Client: The target is UPF0178 protein RPA2191 from Rhodopseudomonas palustris.

Target sequence: MTDALTRIYVDADACPVKDEVYKVAERHHLPVTLVAGGFIRVPQHPLIERVAAGSGMDAADDWIAERIKPGDIVVTADIPLASRCVKAGATAIAPNGKPFTEESIGMTLAVRNLMTDLRSTGEITGGPRAFSPRDRSTFLSALDSAIRRIARRRAAPT

Starting minibinder: QDEEEILDRLQFYVDYIIEFIEKEDGDEEVEYEYEEGEDEEEIEWSEEEYEFEEEKGDYVYYLTWEYYEDEDGDLIFVLTKFIKRKLKQQQ

Folding the sequences together gives this model.
Amino acid sequence: MTDALTRIYVDADACPVKDEVYKVAERHHLPVTLVAGGFIRVPQHPLIERVAAGSGMDAADDWIAERIKPGDIVVTADIPLASRCVKAGATAIAPNGKPFTEESIGMTLAVRNLMTDLRSTGEITGGPRAFSPRDRSTFLSALDSAIRRIARRRAAPT
Amino acid sequence: QDEEEILDRLQFYVDYIIEFIEKEDGDEEVEYEYEEGEDEEEIEWSEEEYEFEEEKGDYVYYLTWEYYEDEDGDLIFVLTKFIKRKLKQQQ
């Protein structure tokens, strides 16, 4: 009963890795659903859809959490959303490539982004949180690995 | 995981990162050497590195990757060095 194709949900409000998601999803031929409260521009592609979840404060989070299933992936920096999705049996990945587990959610707050923001860019201006090549490649690897793991679990004899 | 699959995955990441840097700043030399973060100190890194040298346009790119195995047994590849340099001027 786990033949369903993996769907990748993107919490698209302020997501810095949309293009990376598209690249990995295209490589694996997987559908992507970008969910936002308002308008976002998305490529016109058969596997990519956009959902406007409405203007409620948590509308995009609720939309994703109510639909995500085991074997699906959510890309989000929102810890409450990630927690809900992990509890539903799905995989949650932050834009910095770190997986969310029940163990790591509390620890992730203490470590996120400070060292990467200061070390991985040669430019420090006003608000210097550029996503470095290392951050982007780490995310690519993390998403690629999660997809492969889910596919292996579906192929395993049980 | 066999090495042929590892190199195929890494080549995909290499191609994307080079494309990304070209879009962001196509006429600048860059050098990033990344340090291990504090939460990465407990990681048992591979003893091997993978190094790539790619020529594209007027530039050569050097990328170095390390990897580790996560709790689920999956390999996680991490870029540790990225260099973009102008090719030697042809005479």

Consultant: Every structure and binding outcome here is a computed prediction, not a measurement.

Client: The first round makes Y13->L, F20->E, E35->D and F77->K in the binder. Y13 lies against target L140 and S141 and hydrogen-bonds to D144. F20 meets target R136, E35 grazes R134, and F77's backbone bonds to S141. Verdict?

Consultant: Predicted to be very detrimental, so the parent sequence stays. No reliable bound arrangement emerges. Losing Y13's contacts is a plausible cause, but the four replacements cannot be separated.

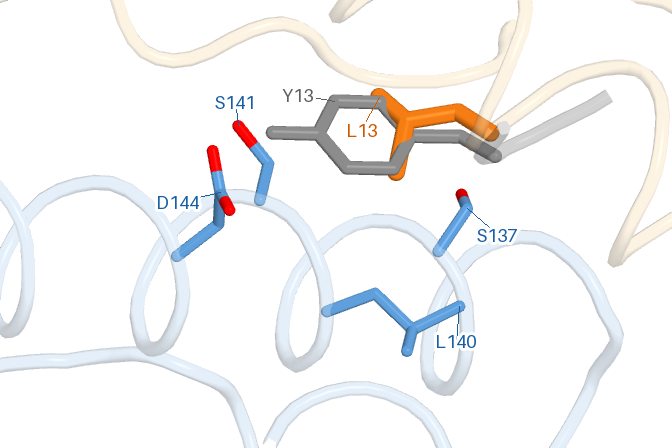
Y13->L beside target L140, S141 and D144, with the old side chain gray, the new one orange and target residues blue. Dashes in these pictures mark polar contacts in a single prediction; the discussion ignores those that don't recur across predictions.

Client: Binder I17, in the first helix, rests on target P133 and S137. Does I17->M weaken or strengthen binding?

Consultant: It greatly strengthens predicted binding and enters the parent sequence. Methionine keeps both contacts and reaches target L140. Its longer, flexible side chain probably fits this surface better. Other contacts shift too, with binder Y34 gaining a backbone hydrogen bond to target R134.

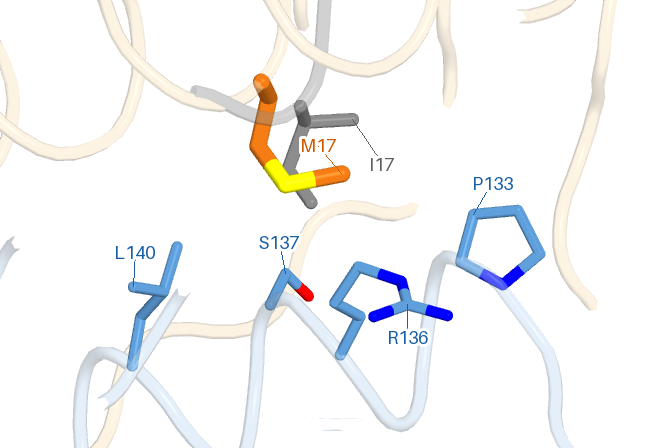
I17->M with target P133, S137 and L140.

Client: Next come F20->Y, I43->Y, L63->Q and D72->F. F20 touches target R136, loop residue D72 forms salt bridges with target R149 and R153, and the other two lack lasting contacts. Does this set reduce affinity?

Consultant: No, predicted affinity seems steady, and the parent sequence is kept. Y20 adds a hydrogen bond to target R136, while F72 lies against target P99, T101 and R149. The new packing may offset the lost salt bridges.

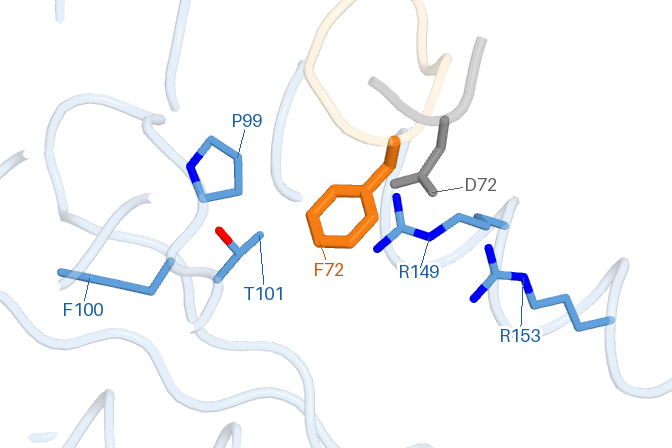
D72->F with target P99, T101, R149 and R153.

Client: Do F20->Q, D74->Y and T80->Q improve recognition? F20 leans on target R136. In the binder's fourth strand, D74 pairs with target R149 and R152, and T80 skims R134.

Consultant: No, modelled recognition worsens sharply, so they are dropped. Q20 loses contact, Y74 meets target S145, A146 and R149, and Q80 hydrogen-bonds to target R134. Removing an acid from beside two arginines may be the cost, though it isn't isolated.

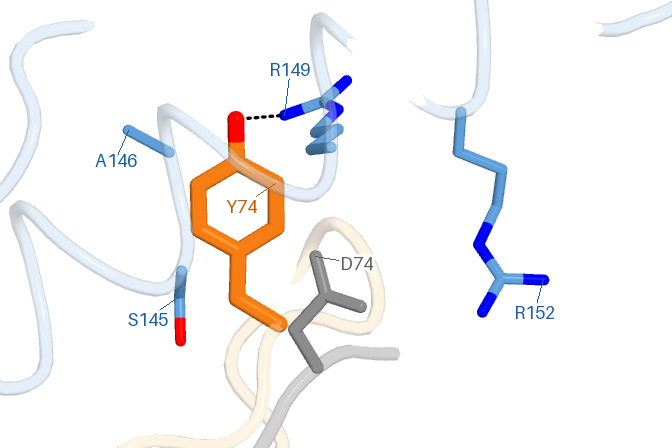
D74->Y with target S145, A146, R149 and R152.

Client: Binder Y34, in the first strand, touches target P133 and R134, with a backbone bond to the latter. Binder E66 has no stable partner, and T80 only brushes that arginine. Verdict on Y34->F, E66->R and T80->S?

Consultant: Neutral in the prediction, and none is kept. F34 retains the packing without the backbone bond, while R66 and S80 make no lasting contact. The tyrosine hydroxyl looks dispensable.

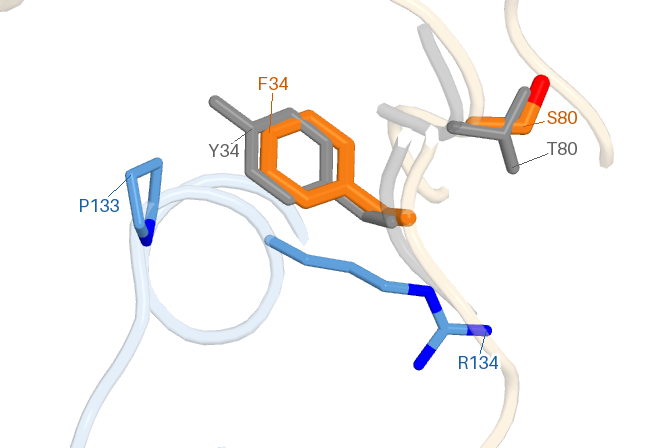
Y34->F and T80->S with target P133 and R134.

Client: Does F20->Y alone, at the ring resting on target R136, weaken or strengthen binding?

Consultant: Neither; computed binding is steady, and the parent sequence stands. Tyrosine keeps the packing and hydrogen-bonds to target R136. That bond may merely replace one with water.

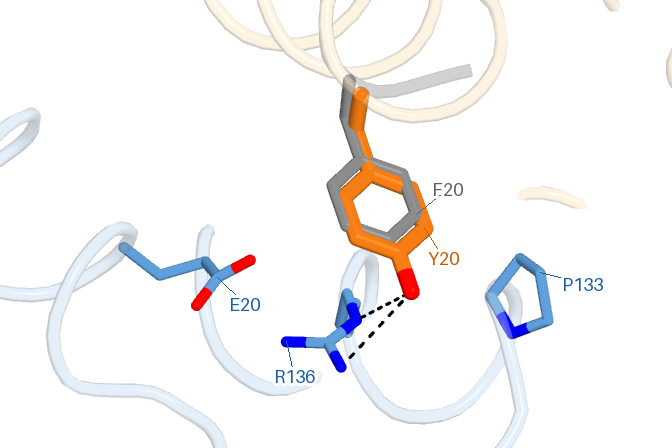
F20->Y with target E20, P133 and R136.

Client: This round combines M17->I, Y34->F, G37->D and W65->F. M17 contacts target P133, S137 and L140, and Y34 contacts target P133 and R134. G37 grazes target R129, and W65 covers target S137. Is affinity reduced?

Consultant: Yes, predicted affinity seems to decrease, so the set is discarded. I17 holds only target S137, which F65 hardly reaches, and D37 sits near the similarly charged target D135. F34 keeps its packing. Undoing the methionine probably hurts, perhaps along with the smaller ring at 65 and charge repulsion.

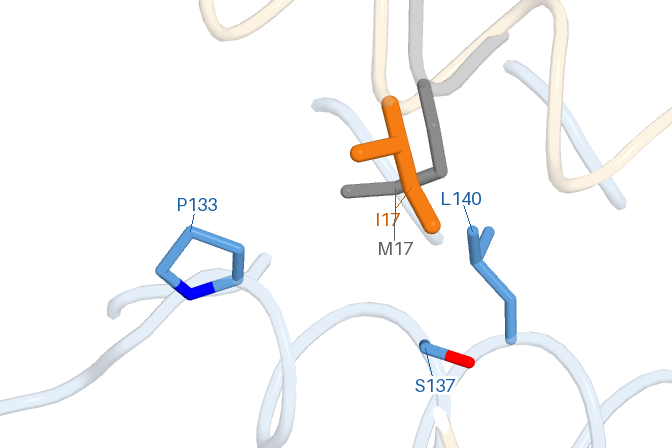
M17->I with target P133, S137 and L140.

Client: Do Y34->F, E36->P and D72->F improve recognition? Y34 sits on target P133 and R134, loop residue E36 skims that arginine, and D72 pairs with target R149 and R153.

Consultant: Yes, modelled recognition improves slightly, and all three join the parent sequence. F34 keeps its contacts, P36 presses against target R134, and F72 meets target P99, T101 and R149. Both phenylalanines appear in earlier neutral sets, so proline may help by stiffening the loop, but it is never tested alone.

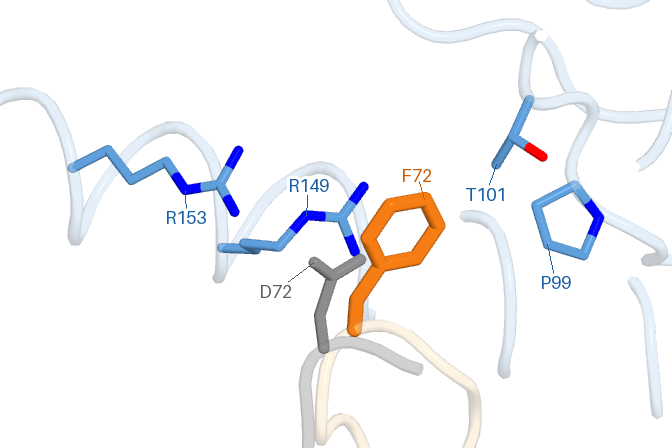
D72->F with target P99, T101, R149 and R153.

Client: Binder V78, on the fourth strand, nestles against target R134 and T138. Verdict on V78->W?

Consultant: Detrimental, by the prediction, so valine stays. Tryptophan keeps both contacts and adds a hydrogen bond to target T138. However, binder R9 and F34 lose hydrogen bonds to the target, and M17 leaves target L140. The bulky ring probably nudges the surrounding interface out of place.

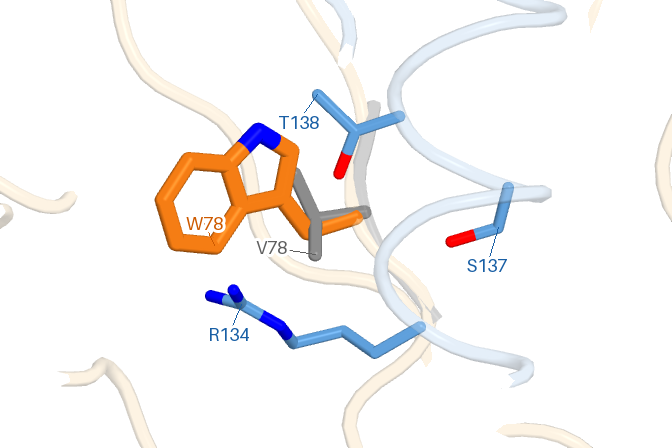
V78->W with target R134, S137 and T138.

Client: Do E5->D, F20->Y and I43->Y weaken or strengthen binding? E5 forms a salt bridge with target R148, F20 touches target R136, and I43 has no regular partner.

Consultant: Neither; expected binding holds steady, and the parent sequence is unchanged. The shorter D5 loses its bridge, Y20 contacts target P133 and R136, and Y43 grazes target K98. The bridge seems dispensable, unless other gains mask its loss.

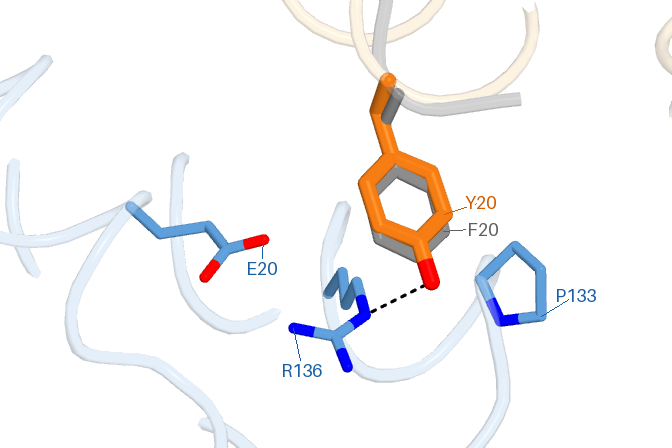
F20->Y beside target E20, P133 and R136.

Client: Now F20->Y comes with G37->S, F52->I and Y67->H. F20 rests on target R136 and G37 brushes target R129, while binder F52 and Y67 make no persistent contact. Does affinity fall?

Consultant: No, predicted affinity seems to increase slightly, and all four enter the parent sequence. S37 touches and hydrogen-bonds to target R129, and Y20 meets target P133 and bonds to R136. Since F20->Y alone is neutral earlier, serine is a plausible contributor, though the gain belongs to the set.

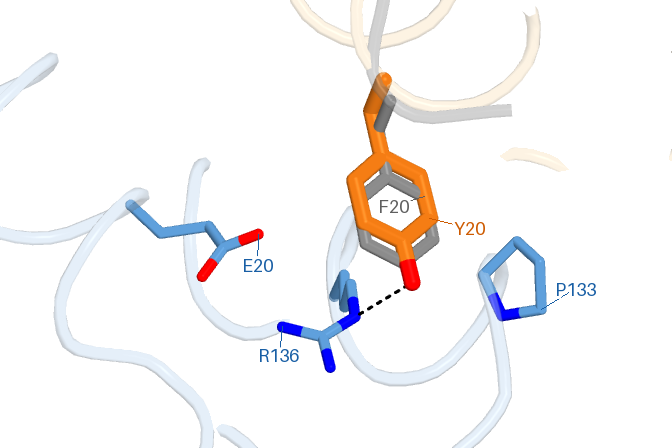
F20->Y near target E20, P133 and R136.

Client: Do M17->V, E35->W, E40->W and F77->H improve recognition? M17 lies on target P133 and S137. E35 skims target R134, E40 forms a salt bridge with it near target D135, and F77's backbone bonds to target S141.

Consultant: No, computed recognition becomes far worse, and none is retained. V17 scarcely reaches its partners, and W40 trades the bridge for packing against target K98. W35 gains a backbone bond to target R134, and H77 preserves the one to S141. Shortening position 17 and losing the bridge are the likely costs.

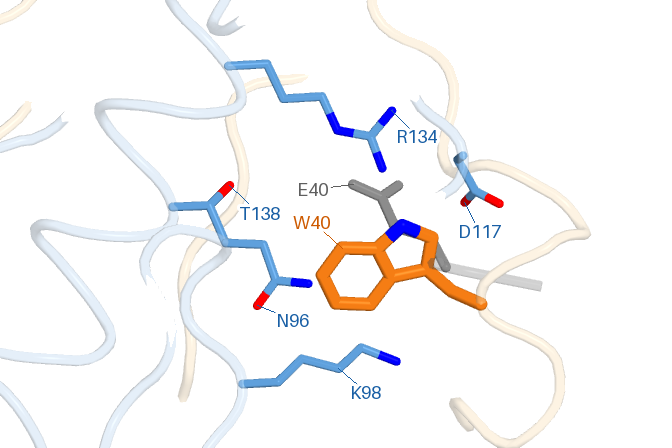
E40->W with target N96, K98, D117 and R134.

Client: Binder Y20 touches target P133 and R136, hydrogen-bonding to the arginine. Verdict on Y20->E?

Consultant: Predicted neutral, so tyrosine remains. Glutamate loses those contacts and sits near the acidic target D19 and E20. The contacts don't explain this tolerance, but it suggests that position 20 is not the main cause of the earlier large losses.

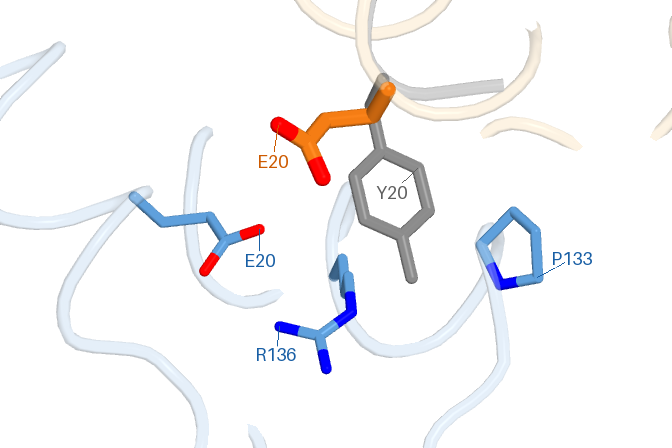
Binder Y20->E with target E20, P133 and R136.

Client: Binder E71, in a loop, only brushes target P99. Does E71->I weaken or strengthen binding?

Consultant: It greatly weakens predicted binding and is not kept. No dependable bound arrangement emerges. Such a faint contact cannot explain that; perhaps a branched, hydrophobic residue suits the loop's shape poorly.

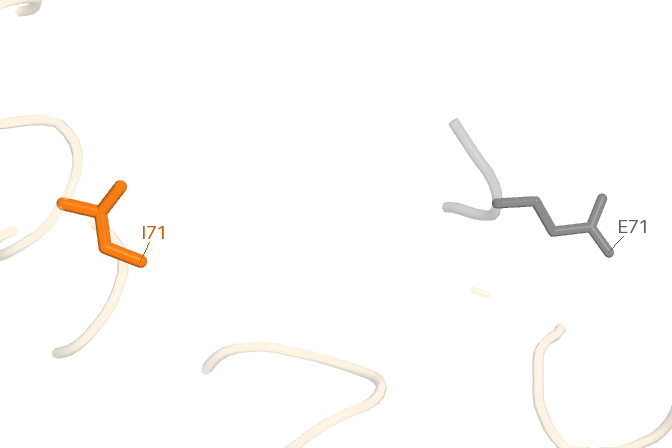
E71->I, with the old binder laid onto the new pose and no target residue near enough to draw.

Client: Which design is best overall?

Consultant: The one carrying I17->M, F20->Y, Y34->F, E36->P, G37->S, F52->I, Y67->H and D72->F. Its predicted binding is far better than the start's, with a confidently modelled interface.

Best sequence: QDEEEILDRLQFYVDYMIEYIEKEDGDEEVEYEFEPSEDEEEIEWSEEEYEIEEEKGDYVYYLTWEHYEDEFGDLIFVLTKFIKRKLKQQQ

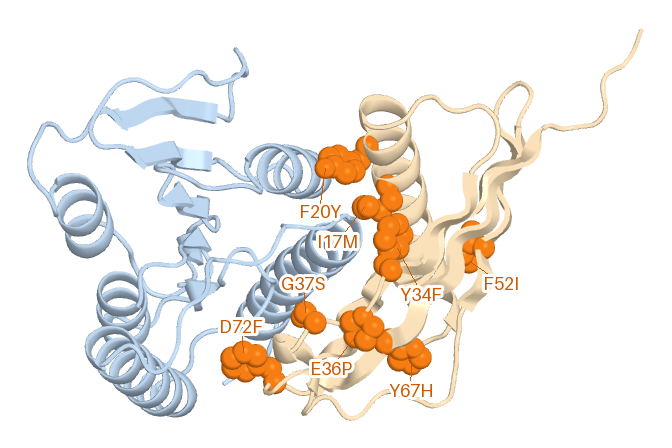
The whole final complex, with the target pale blue, the binder pale orange and side chains that differ from the start as orange spheres.

Client: What does this target want from a binder?

Consultant: The predictions favor a helix that lays aromatic F12, Y13 and Y16 against the target surface around K23, V24 and L140, with binder D8 and R9 pairing with target R27 and D144. Most of those positions are never varied. The clearest preference is for long, flexible methionine at binder position 17, whereas position 20 is tolerant.

The binder's fourth strand supplies backbone hydrogen bonds from L75, F77 and L79, and prefers compact valine to tryptophan at 78. Combined replacements suggest keeping acids at binder 40 and 74, facing target arginines, with a ring at 34, proline at 36 and serine at 37. Position 72 appears to accept either aspartate or phenylalanine.

The predictions argue against isoleucine or valine at 17, bulk at 78 and isoleucine at 71, and, less certainly, against shrinking Y13 or W65 or putting an acid at 37, near target D135.